The target was the DNA primase DnaG from Nanoarchaeum equitans.

Target sequence: MAKFAPVQYKYIIKAEFEIDGIVDREDIIGAIFGQTEGLLGMELDLRELQKQGKLGRIEVEYKRVGNKTIGTITIPTSLKAVETSLIAAAIETVDRVGPAKARFRVKEIVDVRSSKREYIRNRAKELFVQLLSKTAPDIEELRRELEEAYYSKQLIEYGEEKLPAGPLVEKSDEIILVEGRADVVNLVKHGILNVLGMNGINIPKSVVELSKRKKVTLFIDGDRGGELVLRNLLAAGADIDYVAVAPPGREVEELTNKEILKALKSKIPLEQYIKNLRISINNDENKEKYKELLSKVFDTKKAIVFDEQFNIIDEKPLEEIDKLPSAYGIAIDKILDNETYAKIKGKYQLILALDSNVNAQERVITLKDIQ

Starting nanobody, numbered sequentially along the chain: EVQLVESGGGVVQPGGSLRLSCAASGFSFSSYYLYWYRQAAGIERELIASISRGGETNYVDSVKGRFTISRDNSENTMYLQMNSLRAEDTGLYYCAAKSYTYGKNPQWYEYWGQGTLVTVSS

All structures and effects on binding described here came from computational prediction, not from measurements at the bench.

The first trial made the substitutions p.Lys104Arg/p.Trp108Leu in the nanobody's CDR3. Lys104 had no lasting contact with the target, while Trp108 lay against target Arg96 and Pro99. The pair was predicted to stabilize the complex and was carried forward. Leu108 still touched Pro99 but no longer reached Arg96, and Arg104 stayed free. A smaller hydrophobic side chain may have sat more comfortably beside the proline, although this trial alone could not separate the substitutions.

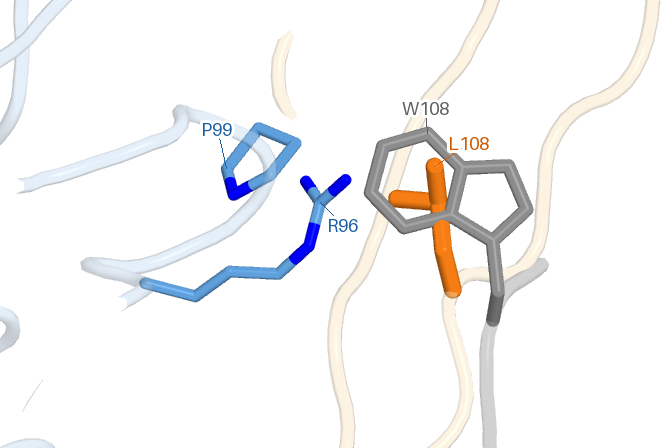
The p.Trp108Leu substitution, with the old side chain in gray, the new one in orange, and target Arg96 and Pro99 in blue. The close-ups each come from a single predicted structure, whose polar contacts are dashed; only those that persist from model to model count as bonds in the text.

Next came p.Tyr32Asn/p.Arg104Lys, at CDR1 and CDR3 positions that did not steadily engage the target. Predicted binding was essentially unchanged, and the best design so far stayed in place. Neither new residue found a partner, which probably explains the indifference.

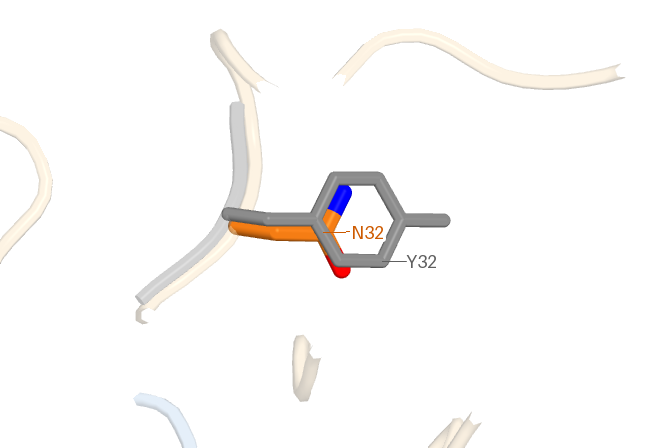
The p.Tyr32Asn substitution, with no target residue near enough to draw.

The third trial, p.Gly54Ser, altered a CDR2 glycine whose backbone was hydrogen-bonded to target Asp24. It was disfavored by the calculation and dropped. Ser54 kept the backbone bond and added a side-chain bond to Asp24. Contacts also appeared far from the loop, between binder Glu1 and target Asn338 and between binder Gln39 and target Phe298 and Leu367. These gains did not explain the result, but the loop may have needed a backbone shape that glycine adopts more easily.

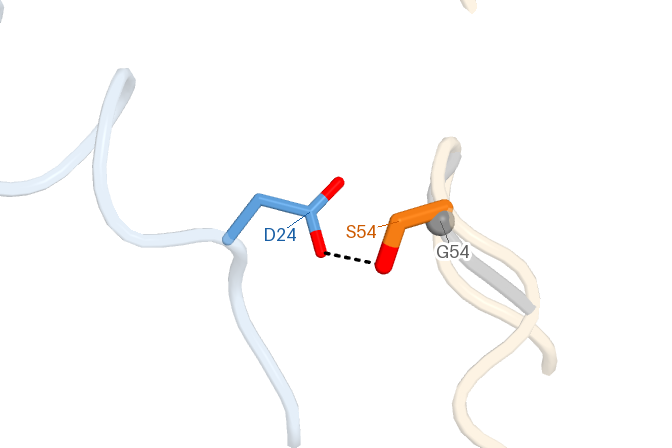
The p.Gly54Ser substitution beside target Asp24, with the old binder overlaid on the new pose.

In p.Thr101Arg/p.Arg104Lys, both of the replaced CDR3 residues lacked a persistent target contact. The calculation showed no real preference, so neither substitution was kept. Arg101 and Lys104 were just as unengaged, and the added positive charge apparently had nothing to pair with.

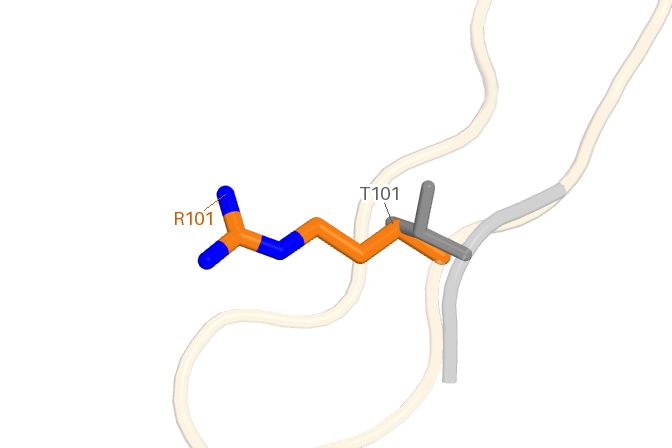
The p.Thr101Arg substitution, with no target residue within drawing range.

The fifth trial, p.Ser52Asn, replaced a CDR2 serine that was hydrogen-bonded to target Asp24. This substitution was predicted to strengthen binding and joined the best design so far. Asn52 rested against Asp24 without the serine's bond, and its neighbors engaged that residue more fully: binder Tyr33 gained a hydrogen bond to the carboxylate, and binder Arg53 gained packing and a salt bridge. The benefit plausibly came from the way asparagine let the surrounding side chains settle around the acid.

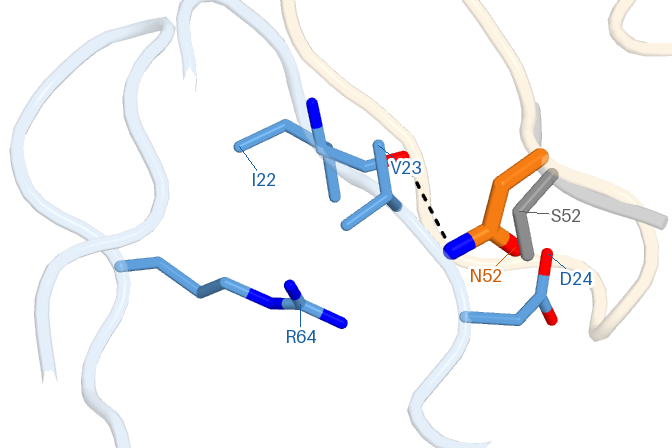
The p.Ser52Asn substitution among target Ile22, Val23, Asp24 and Arg64.

The sixth trial combined p.Ser50Gln/p.Asn52Ser/p.Arg104Lys. Ser50 in CDR2 had only grazed target Asn67, Asn52 lay against target Asp24, and Arg104 was free. Together they were predicted to weaken binding slightly and were set aside. Gln50 reached target Ile22 and hydrogen-bonded to Asn67, Ser52 recovered its bond to Asp24, and Lys104 made no steady contact. However, the interactions that Tyr33 and Arg53 had gained with Asn52 disappeared, a loss that may have outweighed anything glutamine offered.

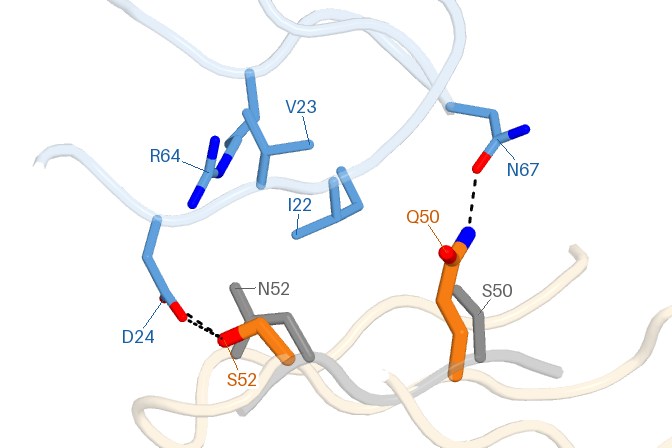
The p.Ser50Gln/p.Asn52Ser substitutions with target Ile22, Val23, Asp24, Arg64 and Asn67.

The same positions were then changed by p.Ser50Ala/p.Asn52Ser/p.Arg104Lys, again affecting the light touch on target Asn67 and the packing against target Asp24. The calculation slightly disfavored this variant, and it was not retained. Ala50 met target Ile22, Ser52 bonded to Asp24, and binder Asn58 gained contact with target Arg64 and a hydrogen bond to the backbone of target Gly66. Tyr33 and Arg53 lost the same interactions as before. Similar outcomes with such different residues at position 50 suggested that the shared return to Ser52 was the cost.

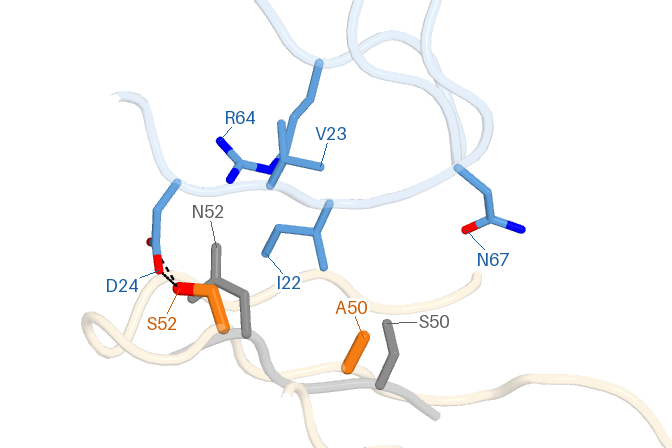
The p.Ser50Ala/p.Asn52Ser substitutions with target Ile22, Val23, Asp24, Arg64 and Asn67.

With p.Ser50Tyr/p.Asn52Ser/p.Arg104Lys, an aromatic ring replaced the serine near target Asn67, while the asparagine on target Asp24 and the free arginine again reverted. This combination was predicted to destabilize the complex and was discarded. Tyr50 pressed against target Ile22 and hydrogen-bonded to its backbone, Ser52 bonded to Asp24, and the extra Asp24 interactions of Tyr33 and Arg53 were lost. The nanobody also shifted on the target, suggesting that the ring was too bulky for the earlier pose.

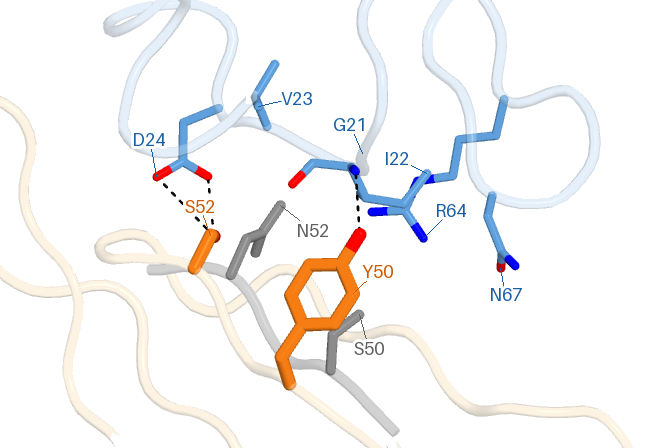
The p.Ser50Tyr/p.Asn52Ser substitutions with target Gly21 to Asp24, Arg64 and Asn67.

The ninth trial made p.Arg104Lys alone, replacing an arginine with no steady partner. It was neither favored nor disfavored to any real extent, and Arg104 remained. Lys104 was also free, and although packing lapsed between binder Arg53 and target Asp24 and between binder Glu56 and target Ile22, there was no evident cost. This pointed to Leu108 as the likely source of the first trial's gain, and to positions 50 and 52 for the recent setbacks.

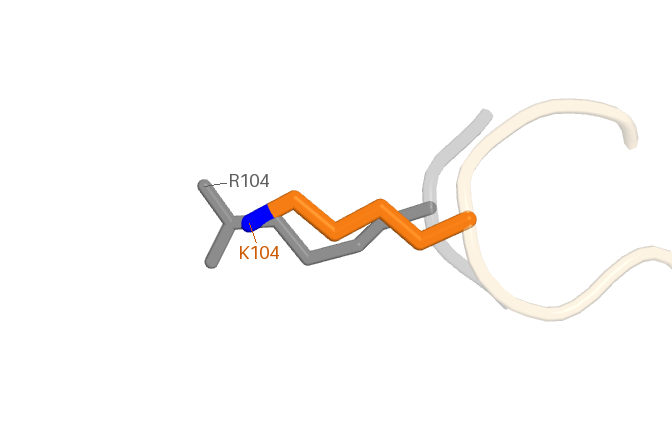
The p.Arg104Lys substitution, with no target residue close enough to show.

Then p.Asn58Tyr changed a CDR2 residue that touched target Ile22 and hydrogen-bonded to target Asn67. The calculation favored it, making this the best design so far. Tyr58 lay against target Gly66 and Asn67, giving up the hydrogen bond, and neither it nor binder Glu56 now packed against Ile22. Glycine leaves a loop's backbone exposed, and a flat ring covering that surface may have been worth more than a polar bond competing with water.

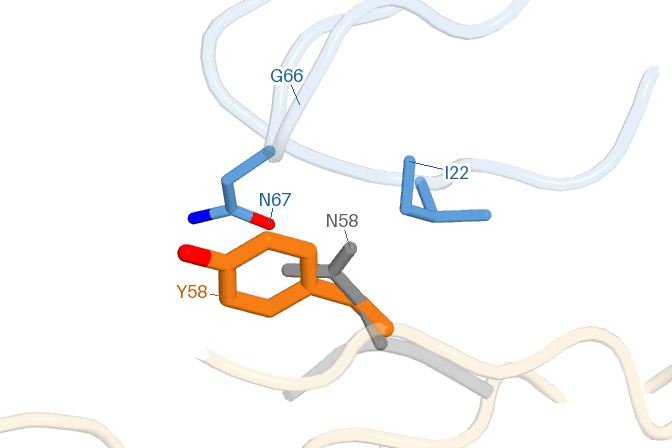
The p.Asn58Tyr substitution with target Ile22, Gly66 and Asn67.

The eleventh trial was p.Tyr102Val/p.Leu108Tyr in CDR3. Tyr102 had covered the target's helical residues Gly30, Ala31, Gly34 and Gln35 and hydrogen-bonded to the backbone of target Gly98, while Leu108 touched target Pro99. Predicted stability hardly moved, and the pair was not adopted. Val102 reached only Gly34, and Tyr108 stayed on Pro99. Binder Tyr33 and Arg53 lost packing against target Asp27 and Asp24, respectively, but Arg53 now touched target Glu26, and binder Arg104 formed a salt bridge with target Glu37. Gains may have offset losses, so this did not show that Tyr102 was dispensable.

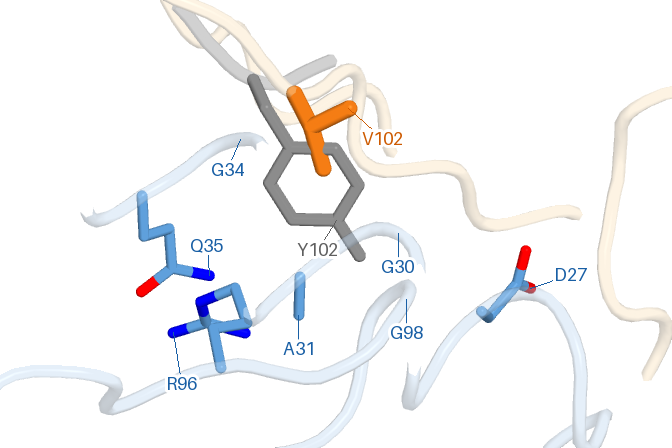
The p.Tyr102Val substitution with target Asp27, Gly30, Ala31, Gly34, Gln35, Arg96 and Gly98.

The twelfth trial introduced p.Ser50Arg/p.Asn52Thr/p.Arg104Lys. Ser50 brushed target Asn67, Arg104 was free, and Asn52 lay against target Asp24 and by now also bonded to the backbone of target Ile22. The set was predicted to weaken binding greatly and was rejected. Arg50 touched Ile22 and bonded to Asn67, Thr52 lay along target Ile22, Val23 and Asp24 and bonded to Asp24, and binder Glu56 regained Ile22. Tyr33 and Arg53 again lost their added Asp24 interactions. One possible cause was the crowding of a long, charged side chain into position 50, in the neighborhood of target Arg64.

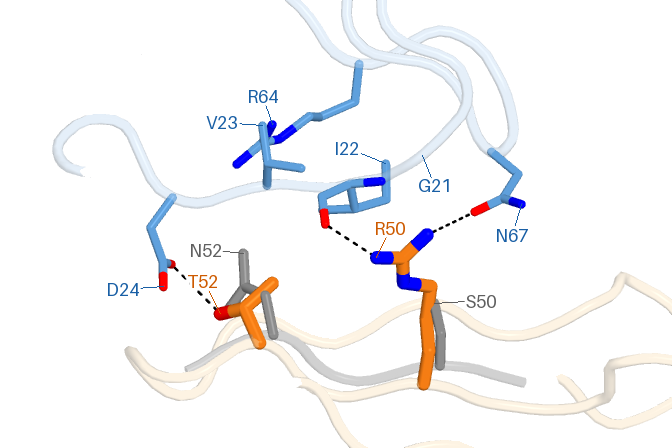
The p.Ser50Arg/p.Asn52Thr substitutions with target Gly21 to Asp24, Arg64 and Asn67.

In p.Asn52Thr/p.Ser99Arg/p.Arg104Lys, the asparagine contacting target Ile22 and Asp24 was replaced along with two unengaged CDR3 residues. Computed binding stayed about level, leaving the best design so far unchanged. Thr52 made the same contacts as in the previous trial, with the same losses at Tyr33 and Arg53, while Arg99 and Lys104 found no steady partners. Threonine's broader packing may have compensated where serine could not. The comparison also implicated Arg50 in the previous large penalty, without strictly isolating it.

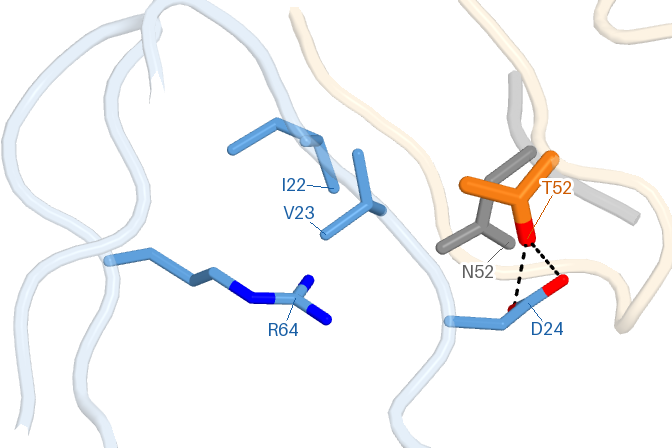
The p.Asn52Thr substitution among target Ile22, Val23, Asp24 and Arg64.

The fourteenth trial, p.Lys98His, replaced a CDR3 lysine that rested against target Pro99. It was predicted to destabilize the complex severely and was not kept. The nanobody could no longer be placed reliably on the target, so no contacts were available to explain the result. Perhaps the shorter, stiffer histidine could not reproduce the lysine's packing or support the shape of CDR3.

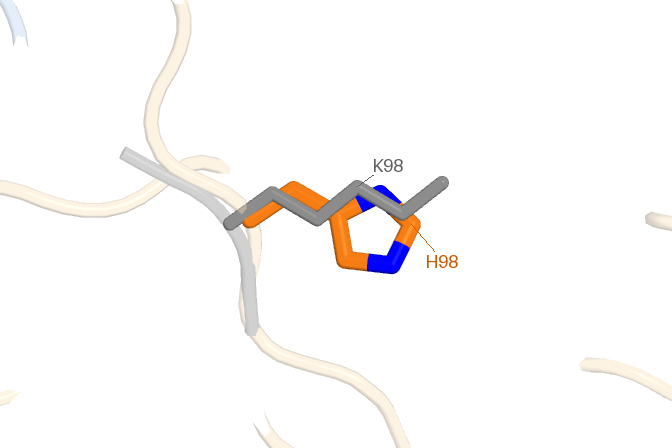
The p.Lys98His substitution, with the old binder overlaid on the new pose and no target residue near enough to draw.

The best design overall came from the tenth trial and carried p.Ser52Asn/p.Asn58Tyr/p.Lys104Arg/p.Trp108Leu. The calculation strongly favored it over the starting nanobody, and its interface was predicted with confidence.

Final sequence: EVQLVESGGGVVQPGGSLRLSCAASGFSFSSYYLYWYRQAAGIERELIASINRGGETYYVDSVKGRFTISRDNSENTMYLQMNSLRAEDTGLYYCAAKSYTYGRNPQLYEYWGQGTLVTVSS

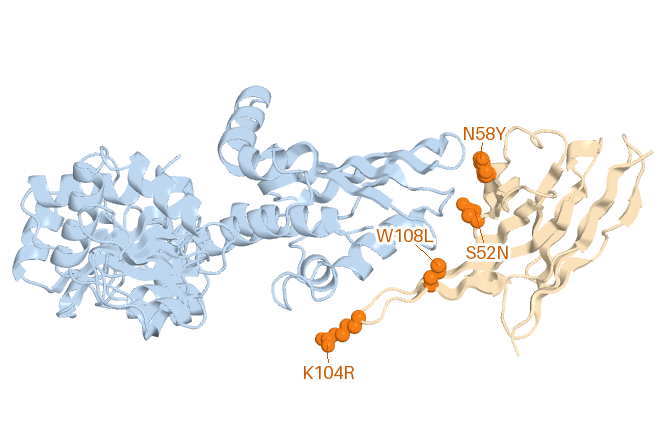
The whole final complex, with the target in pale blue, the binder in pale orange and the substituted side chains as orange spheres.

The predictions favored a binder that surrounded the target's acidic Asp24 and Asp27 with hydrogen-bond donors and positive charge, supplied by Tyr33, Arg53 and the backbone of Gly54. Asparagine suited position 52, with threonine a possible alternative. Nearby, binder Glu56 paired with target Arg64, and an aromatic Tyr58 covered target Gly66 and Asn67. In CDR3, Lys98 and the compact, hydrophobic Leu108 rested on target Pro99, Tyr100 lay on target Arg96 and Gly98, and Tyr102 covered the helical surface around target Gly34.

The calculations argued against serine at binder position 54, histidine at 98 and, less directly, bulky tyrosine or arginine at 50, where the small serine was retained. The substitutions tried at 32, 99, 101 and 104 made little apparent difference. Extra hydrogen bonds were a poor guide on their own, since several disfavored variants gained them, while favored substitutions at 52 and 58 gave up an existing bond for what seemed a better fit.